Biochemist: The target is a C40 family peptidase from Actinomycetota: MPTLTRKNPRSVDEAIAWARNQVNNPSKSWDNLCLSFVAHAYGWSGSGVNYAIDHYKNAPATARHDGDTTPPPGALVYWDTGKRAGHVALYLGNGMIASNDVNRQGKIDIVPMSDISKKWGAKYLGWQAPNFPAGG

The starting antibody Fv, with heavy chain (HC) and light chain (LC) each numbered sequentially, is: VH: EVQLVQSGAEVKKPGESLNISCKASGYSFTNSFIAWVRQLPGKGLEWMGIIYLGESDTRYSPSFQGQVTISADKSISTAYLQWRSLKASDSAVYYCARFTAGRAEEILWGRGTLVTVSS VL: QSVLTQPPSVSGAPGQRVTISCAGSSSNMDDTHVVYWYQQLPGTAPKLLIYGDDERPSGVPDRFSGSKSGTSASLAITGLQAEDEADYYCQSNVLSLDGRGVFGTGTKVTVL

All structures and binding outcomes here are computed, not measured.

Judge the design with G to P at HC position 102, R to K at HC 103 and L to V at LC 95: does predicted binding drop?

Structural biologist: No, it climbs. HC P102 trades glycine's backbone hydrogen bond to target K119 for packing against target W120, while HC K103 keeps its own backbone bond to K119. LC V95 bonds to the backbone of target G82 instead of G121, and HC E55 and R59 gain hydrogen bonds nearby. Proline may stiffen the loop, but the edits share the credit. This becomes the baseline.

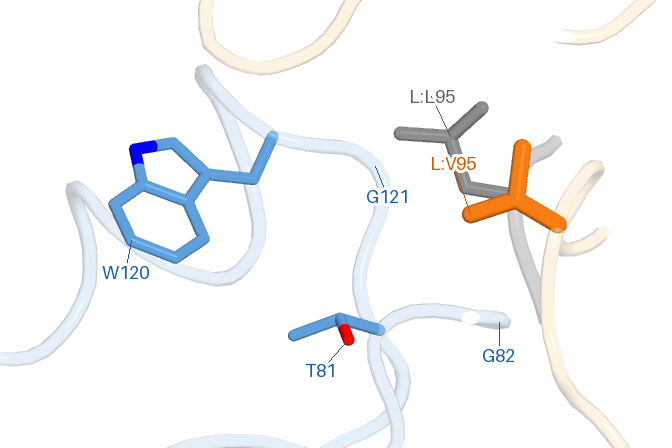
L to V at LC 95 near target T81, G82, W120 and G121, with the old side chain gray, the new one orange and target residues blue. The close-ups each come from a single predicted structure, whose polar contacts are dashed; the text goes by what most predictions agree on, which may be fewer bonds.

Biochemist: Tell me whether F to L at HC 99, V to N at LC 34 and V to L at LC 95 gain or lose predicted affinity.

Structural biologist: They lose a great deal, and the model finds no reliable placement for the antibody. In the baseline, LC V34 rests against target S117 and G121, and LC V95 bonds to target G82. HC F99 has no lasting target contact, though it might support the loops. I can't separate their effects.

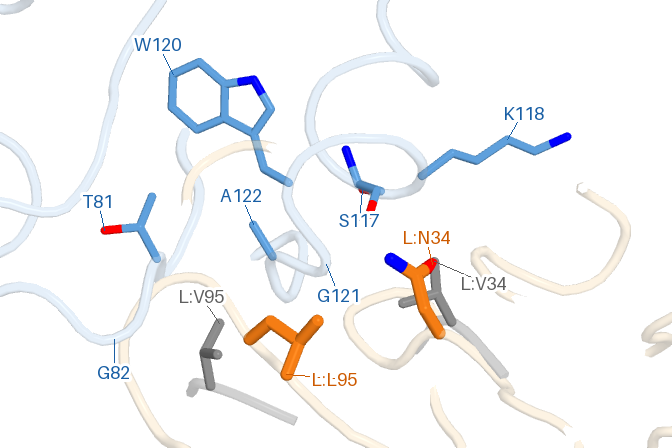
V to N at LC 34 and V to L at LC 95, overlaid on the baseline pose near target T81, G82, S117 and G121.

Biochemist: I'd welcome your opinion on whether A to Q at HC 101 pushes predicted affinity up or down.

Structural biologist: Up. Alanine only packs against target W120. Glutamine keeps that contact and adds hydrogen bonds to target K83 and the backbones of T81 and W120. Its longer, polar side chain seems to tie two stretches of the target together. Neighboring contacts rearrange, with HC R59 forming a salt bridge to target D80. The edit joins the baseline.

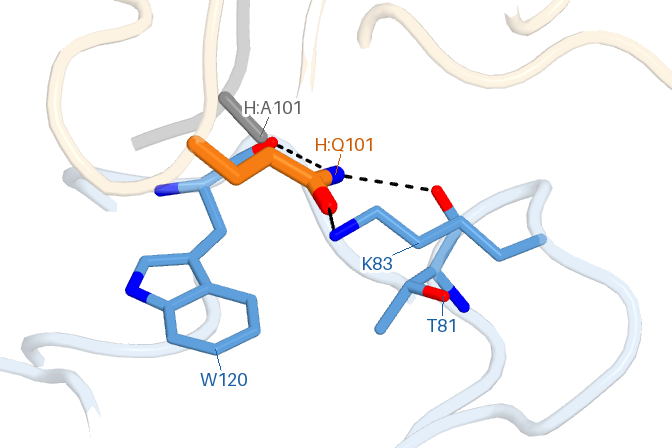
A to Q at HC 101 beside target T81, K83 and W120.

Biochemist: Do V to A at LC 34, Y to T at LC 36 and Y to F at LC 51 sacrifice predicted binding strength?

Structural biologist: Yes, it falls. LC Y36 hydrogen-bonds to the backbones of target K118 and G121, which threonine is probably too short to reach. LC A34 only grazes target S117, LC 51 stays marginal, and LC T32 loses its backbone bond to target Y124. I suspect position 36 most, though it isn't tested alone.

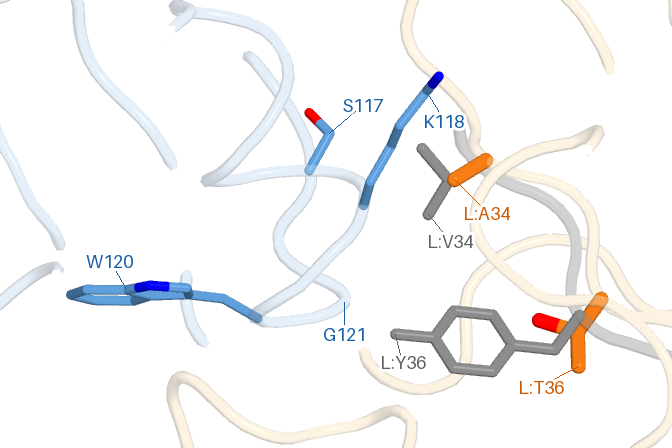
V to A at LC 34 and Y to T at LC 36 near target S117, K118, W120 and G121.

Biochemist: Compare the baseline with Y to P at HC 52, A to D at HC 104 and G to L at LC 52: which is predicted to bind more tightly?

Structural biologist: The baseline, by far. Proline gives up most of HC Y52's packing on target K83. HC D104 loses alanine's backbone bond to target K119 and its contact with W120. LC L52 now presses on K119 and the pose shifts, so bulk replacing that glycine may be displacing the antibody.

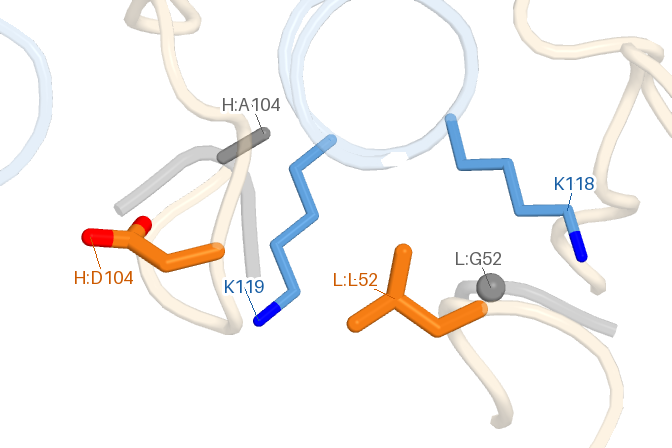
A to D at HC 104 and G to L at LC 52 near target K118 and K119, with the old binder overlaid on the new pose.

Biochemist: Judge F to V at HC 33, T to V at LC 32 and Y to F at LC 51: does predicted binding drop?

Structural biologist: Yes, steeply, and no dependable pose emerges. HC F33 ordinarily lies against target G82 and K83, and valine offers less surface. LC T32 packs on target G67 and Y124 and hydrogen-bonds to K123; valine has its shape but no hydroxyl. Either loss could matter, whereas LC Y51 hardly meets the target.

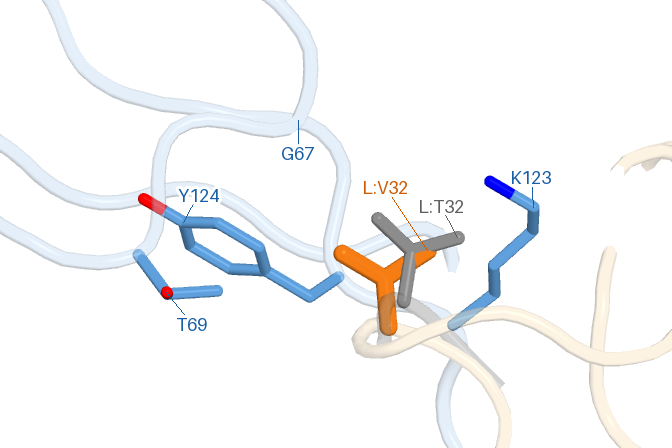
T to V at LC 32, overlaid on the baseline pose near target G67, T69, K123 and Y124.

Biochemist: Does E to R at LC 55 gain or lose affinity in the predictions?

Structural biologist: It loses affinity. Glutamate forms a salt bridge with target K118. Arginine finds a new partner in target D115, but puts positive charge beside K118, and HC Q101 loses its bond to target K83. Repulsion from the lysine plausibly outweighs the new bridge.

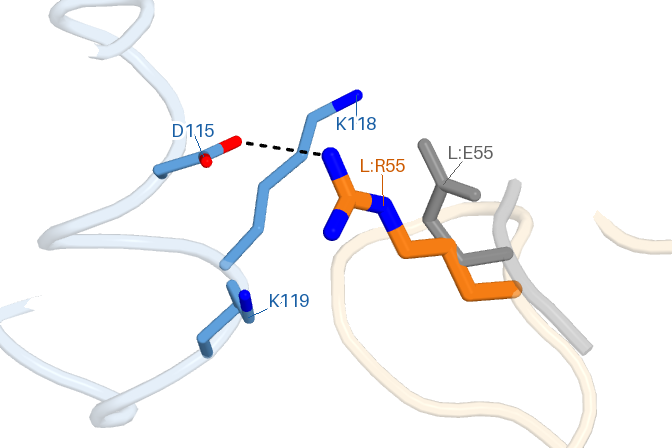
E to R at LC 55 beside target D115, K118 and K119.

Biochemist: Would you expect T to P at LC 32, G to E at LC 52 and N to D at LC 93 to push affinity up or down?

Structural biologist: Far down in the predictions, with the pose left uncertain. Proline has no hydroxyl or backbone NH, which could undo LC T32's bonds to target K123 and Y124. LC G52 lies near target K118 and LC N93 against K123, so adding acids near lysines evidently doesn't rescue this combination.

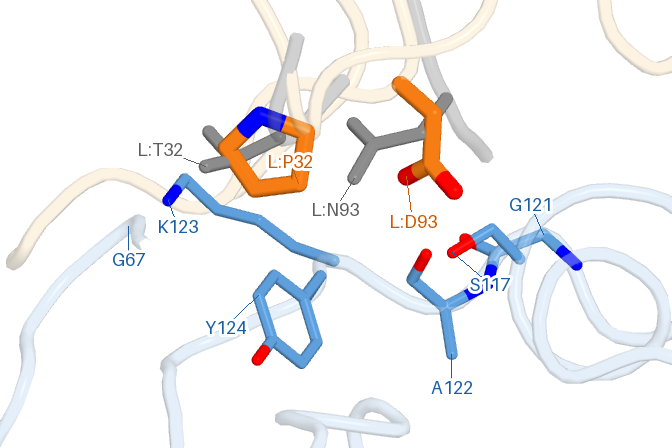
T to P at LC 32 and N to D at LC 93, overlaid on the baseline pose near target G67, K123 and Y124.

Biochemist: Does N to S at LC 93, alone, sacrifice predicted strength?

Structural biologist: Yes, severely; the model no longer settles on a complex. LC N93 packs against target K123, a modest contact for so large an effect. Asparagine may also hold its loop in shape, which would fit the aspartate design too.

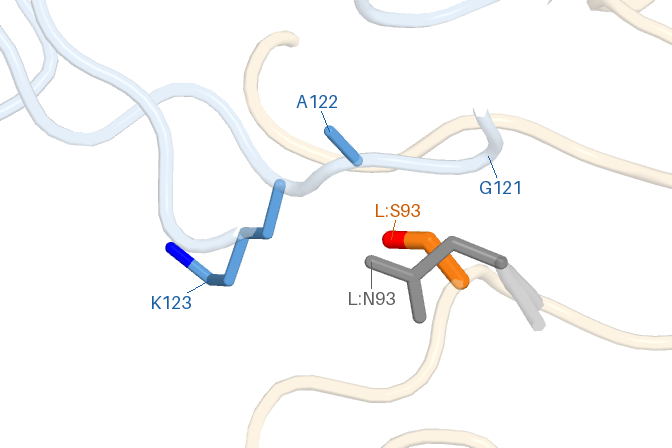
N to S at LC 93, overlaid on the baseline pose near target G121, A122 and K123.

Biochemist: Which is modelled to bind more tightly, the baseline or D to T at HC 57?

Structural biologist: The baseline, by a wide margin, and the variant's placement is unreliable. HC D57 only brushes target G82, K83 and R84, so direct contacts don't explain this. Its negative charge may complement that basic loop.

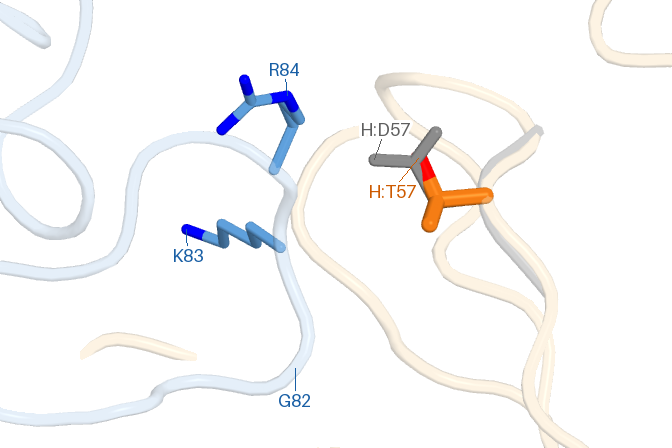
D to T at HC 57, overlaid on the baseline pose near target G82, K83 and R84.

Biochemist: Judge P to G at HC 102, V to P at LC 34 and V to L at LC 95: does predicted binding drop?

Structural biologist: Yes, sharply. HC G102 regains its backbone bond to target K119 but stops packing on W120, and HC Q101 loses its bonds to the backbones of T81 and W120. LC L95 leans on target G121 instead of T81, while LC P34 still meets S117. The glutamine's bonds may depend on the residues that design 1 introduces.

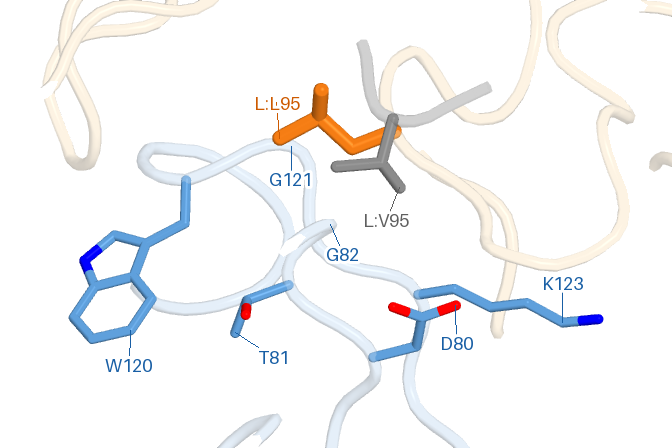
V to L at LC 95 among target D80, T81, G82, W120, G121 and K123.

Biochemist: Tell me whether V to T at LC 34 gains or loses predicted affinity.

Structural biologist: Neither; it is about unchanged. These similarly shaped residues both pack against target S117, so the site appears to tolerate a hydroxyl. The baseline keeps valine.

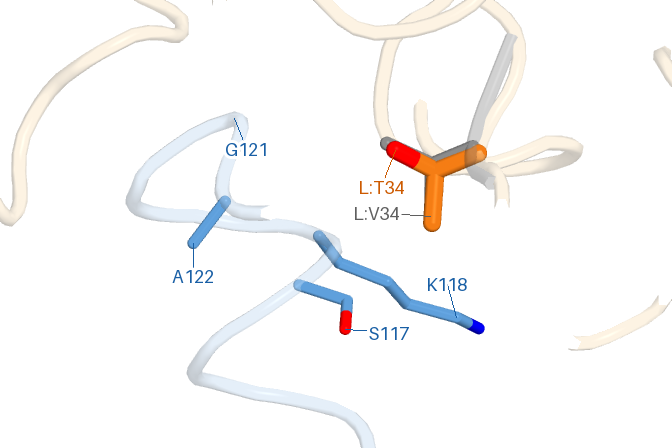
V to T at LC 34 near target S117, K118, G121 and A122.

Biochemist: Do A to Y at HC 104, H to Q at LC 33 and V to S at LC 34 push predicted affinity up or down?

Structural biologist: Up. LC S34 adds a hydrogen bond to target S117, and LC Y36 gains one to that residue's backbone. HC Y104 keeps the backbone bond to target K119, while LC Q33 touches target K123 less than histidine does. A closer polar fit around S117 is plausible, though no edit is isolated. All three enter the baseline.

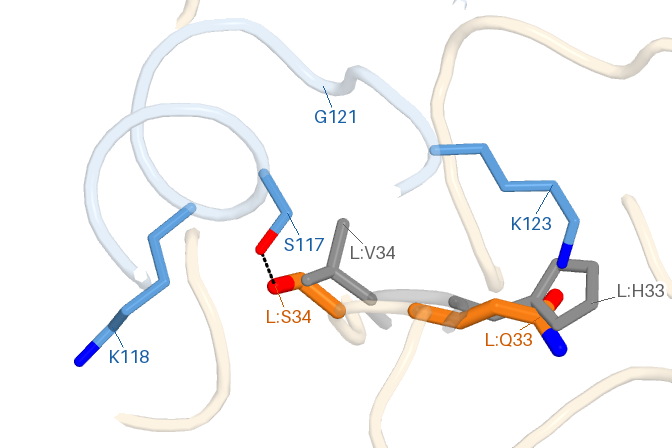
V to S at LC 34 and H to Q at LC 33 near target S117, K118, G121 and K123.

Biochemist: Do Y to W at HC 52, P to E at HC 102 and Y to N at LC 36 sacrifice predicted strength?

Structural biologist: Yes, heavily. HC W52 gains a bond to target G82's backbone, but HC E102 gives up proline's snug contact with target V102 and W120. LC N36 loses tyrosine's bonds to the backbones of target S117, K118 and G121. HC Q101 and LC S34 lose hydrogen bonds too, suggesting these contacts support one another.

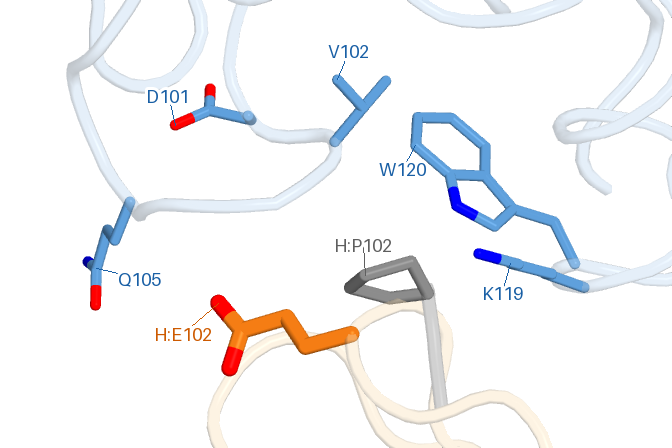
P to E at HC 102 near target D101, V102, Q105, K119 and W120.

Biochemist: Compare the baseline with S to A at LC 34, Y to F at LC 51 and E to D at LC 55: which is predicted to bind more tightly?

Structural biologist: Neither; they look about equivalent. LC A34 packs on target K118 instead of bonding to S117, the shorter LC D55 loses the K118 salt bridge, and LC F51 remains peripheral. So neither lost interaction seems essential. The baseline stands.

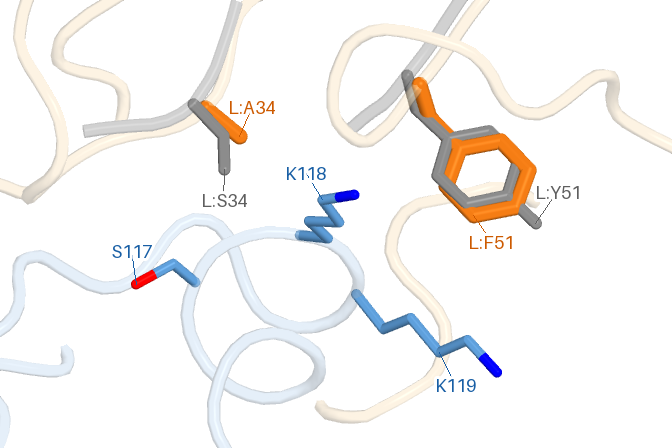
S to A at LC 34 and Y to F at LC 51 near target S117, K118 and K119.

Biochemist: Which design is best overall?

Structural biologist: Design 13, predicted to bind far better than the start, with a confidently modelled interface. It carries HC Q101, P102, K103 and Y104, and LC Q33, S34 and V95: VH: EVQLVQSGAEVKKPGESLNISCKASGYSFTNSFIAWVRQLPGKGLEWMGIIYLGESDTRYSPSFQGQVTISADKSISTAYLQWRSLKASDSAVYYCARFTQPKYEEILWGRGTLVTVSS VL: QSVLTQPPSVSGAPGQRVTISCAGSSSNMDDTQSVYWYQQLPGTAPKLLIYGDDERPSGVPDRFSGSKSGTSASLAITGLQAEDEADYYCQSNVVSLDGRGVFGTGTKVTVL

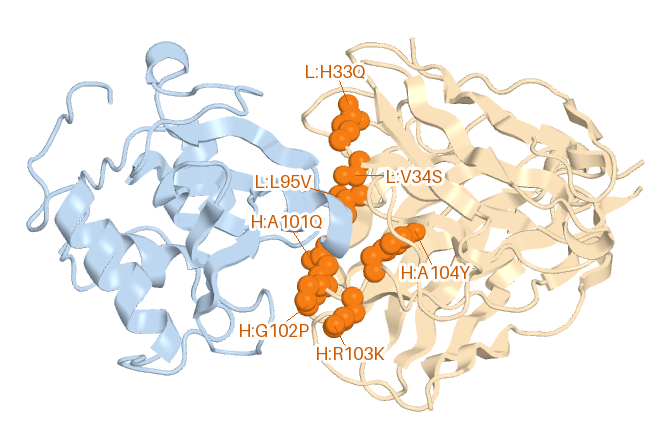
The whole final complex, with the target pale blue, the binder pale orange and side chains that differ from the start as orange spheres.

Biochemist: What does this target want from a binder?

Structural biologist: The predictions favor hydrogen bonds to its exposed backbone, supported by close packing. Glutamine at HC 101 links target T81 and W120, and is the only improvement isolated to one edit. Grouped edits point to proline at HC 102 against W120, tyrosine at LC 36 reaching target S117, K118 and G121, threonine at LC 32 by K123 and Y124, and valine at LC 95 by T81 and G82. Aromatics at HC 33 and 52 cover target K83, HC R59 pairs with D80, and LC D54 and E55 pair with K118. LC 34 accepts several small residues.

They also favor keeping HC D57 and LC N93, despite their modest contacts. Avoid positive charge at LC 55, and be wary of shortening LC Y36, replacing HC P102 or enlarging LC G52.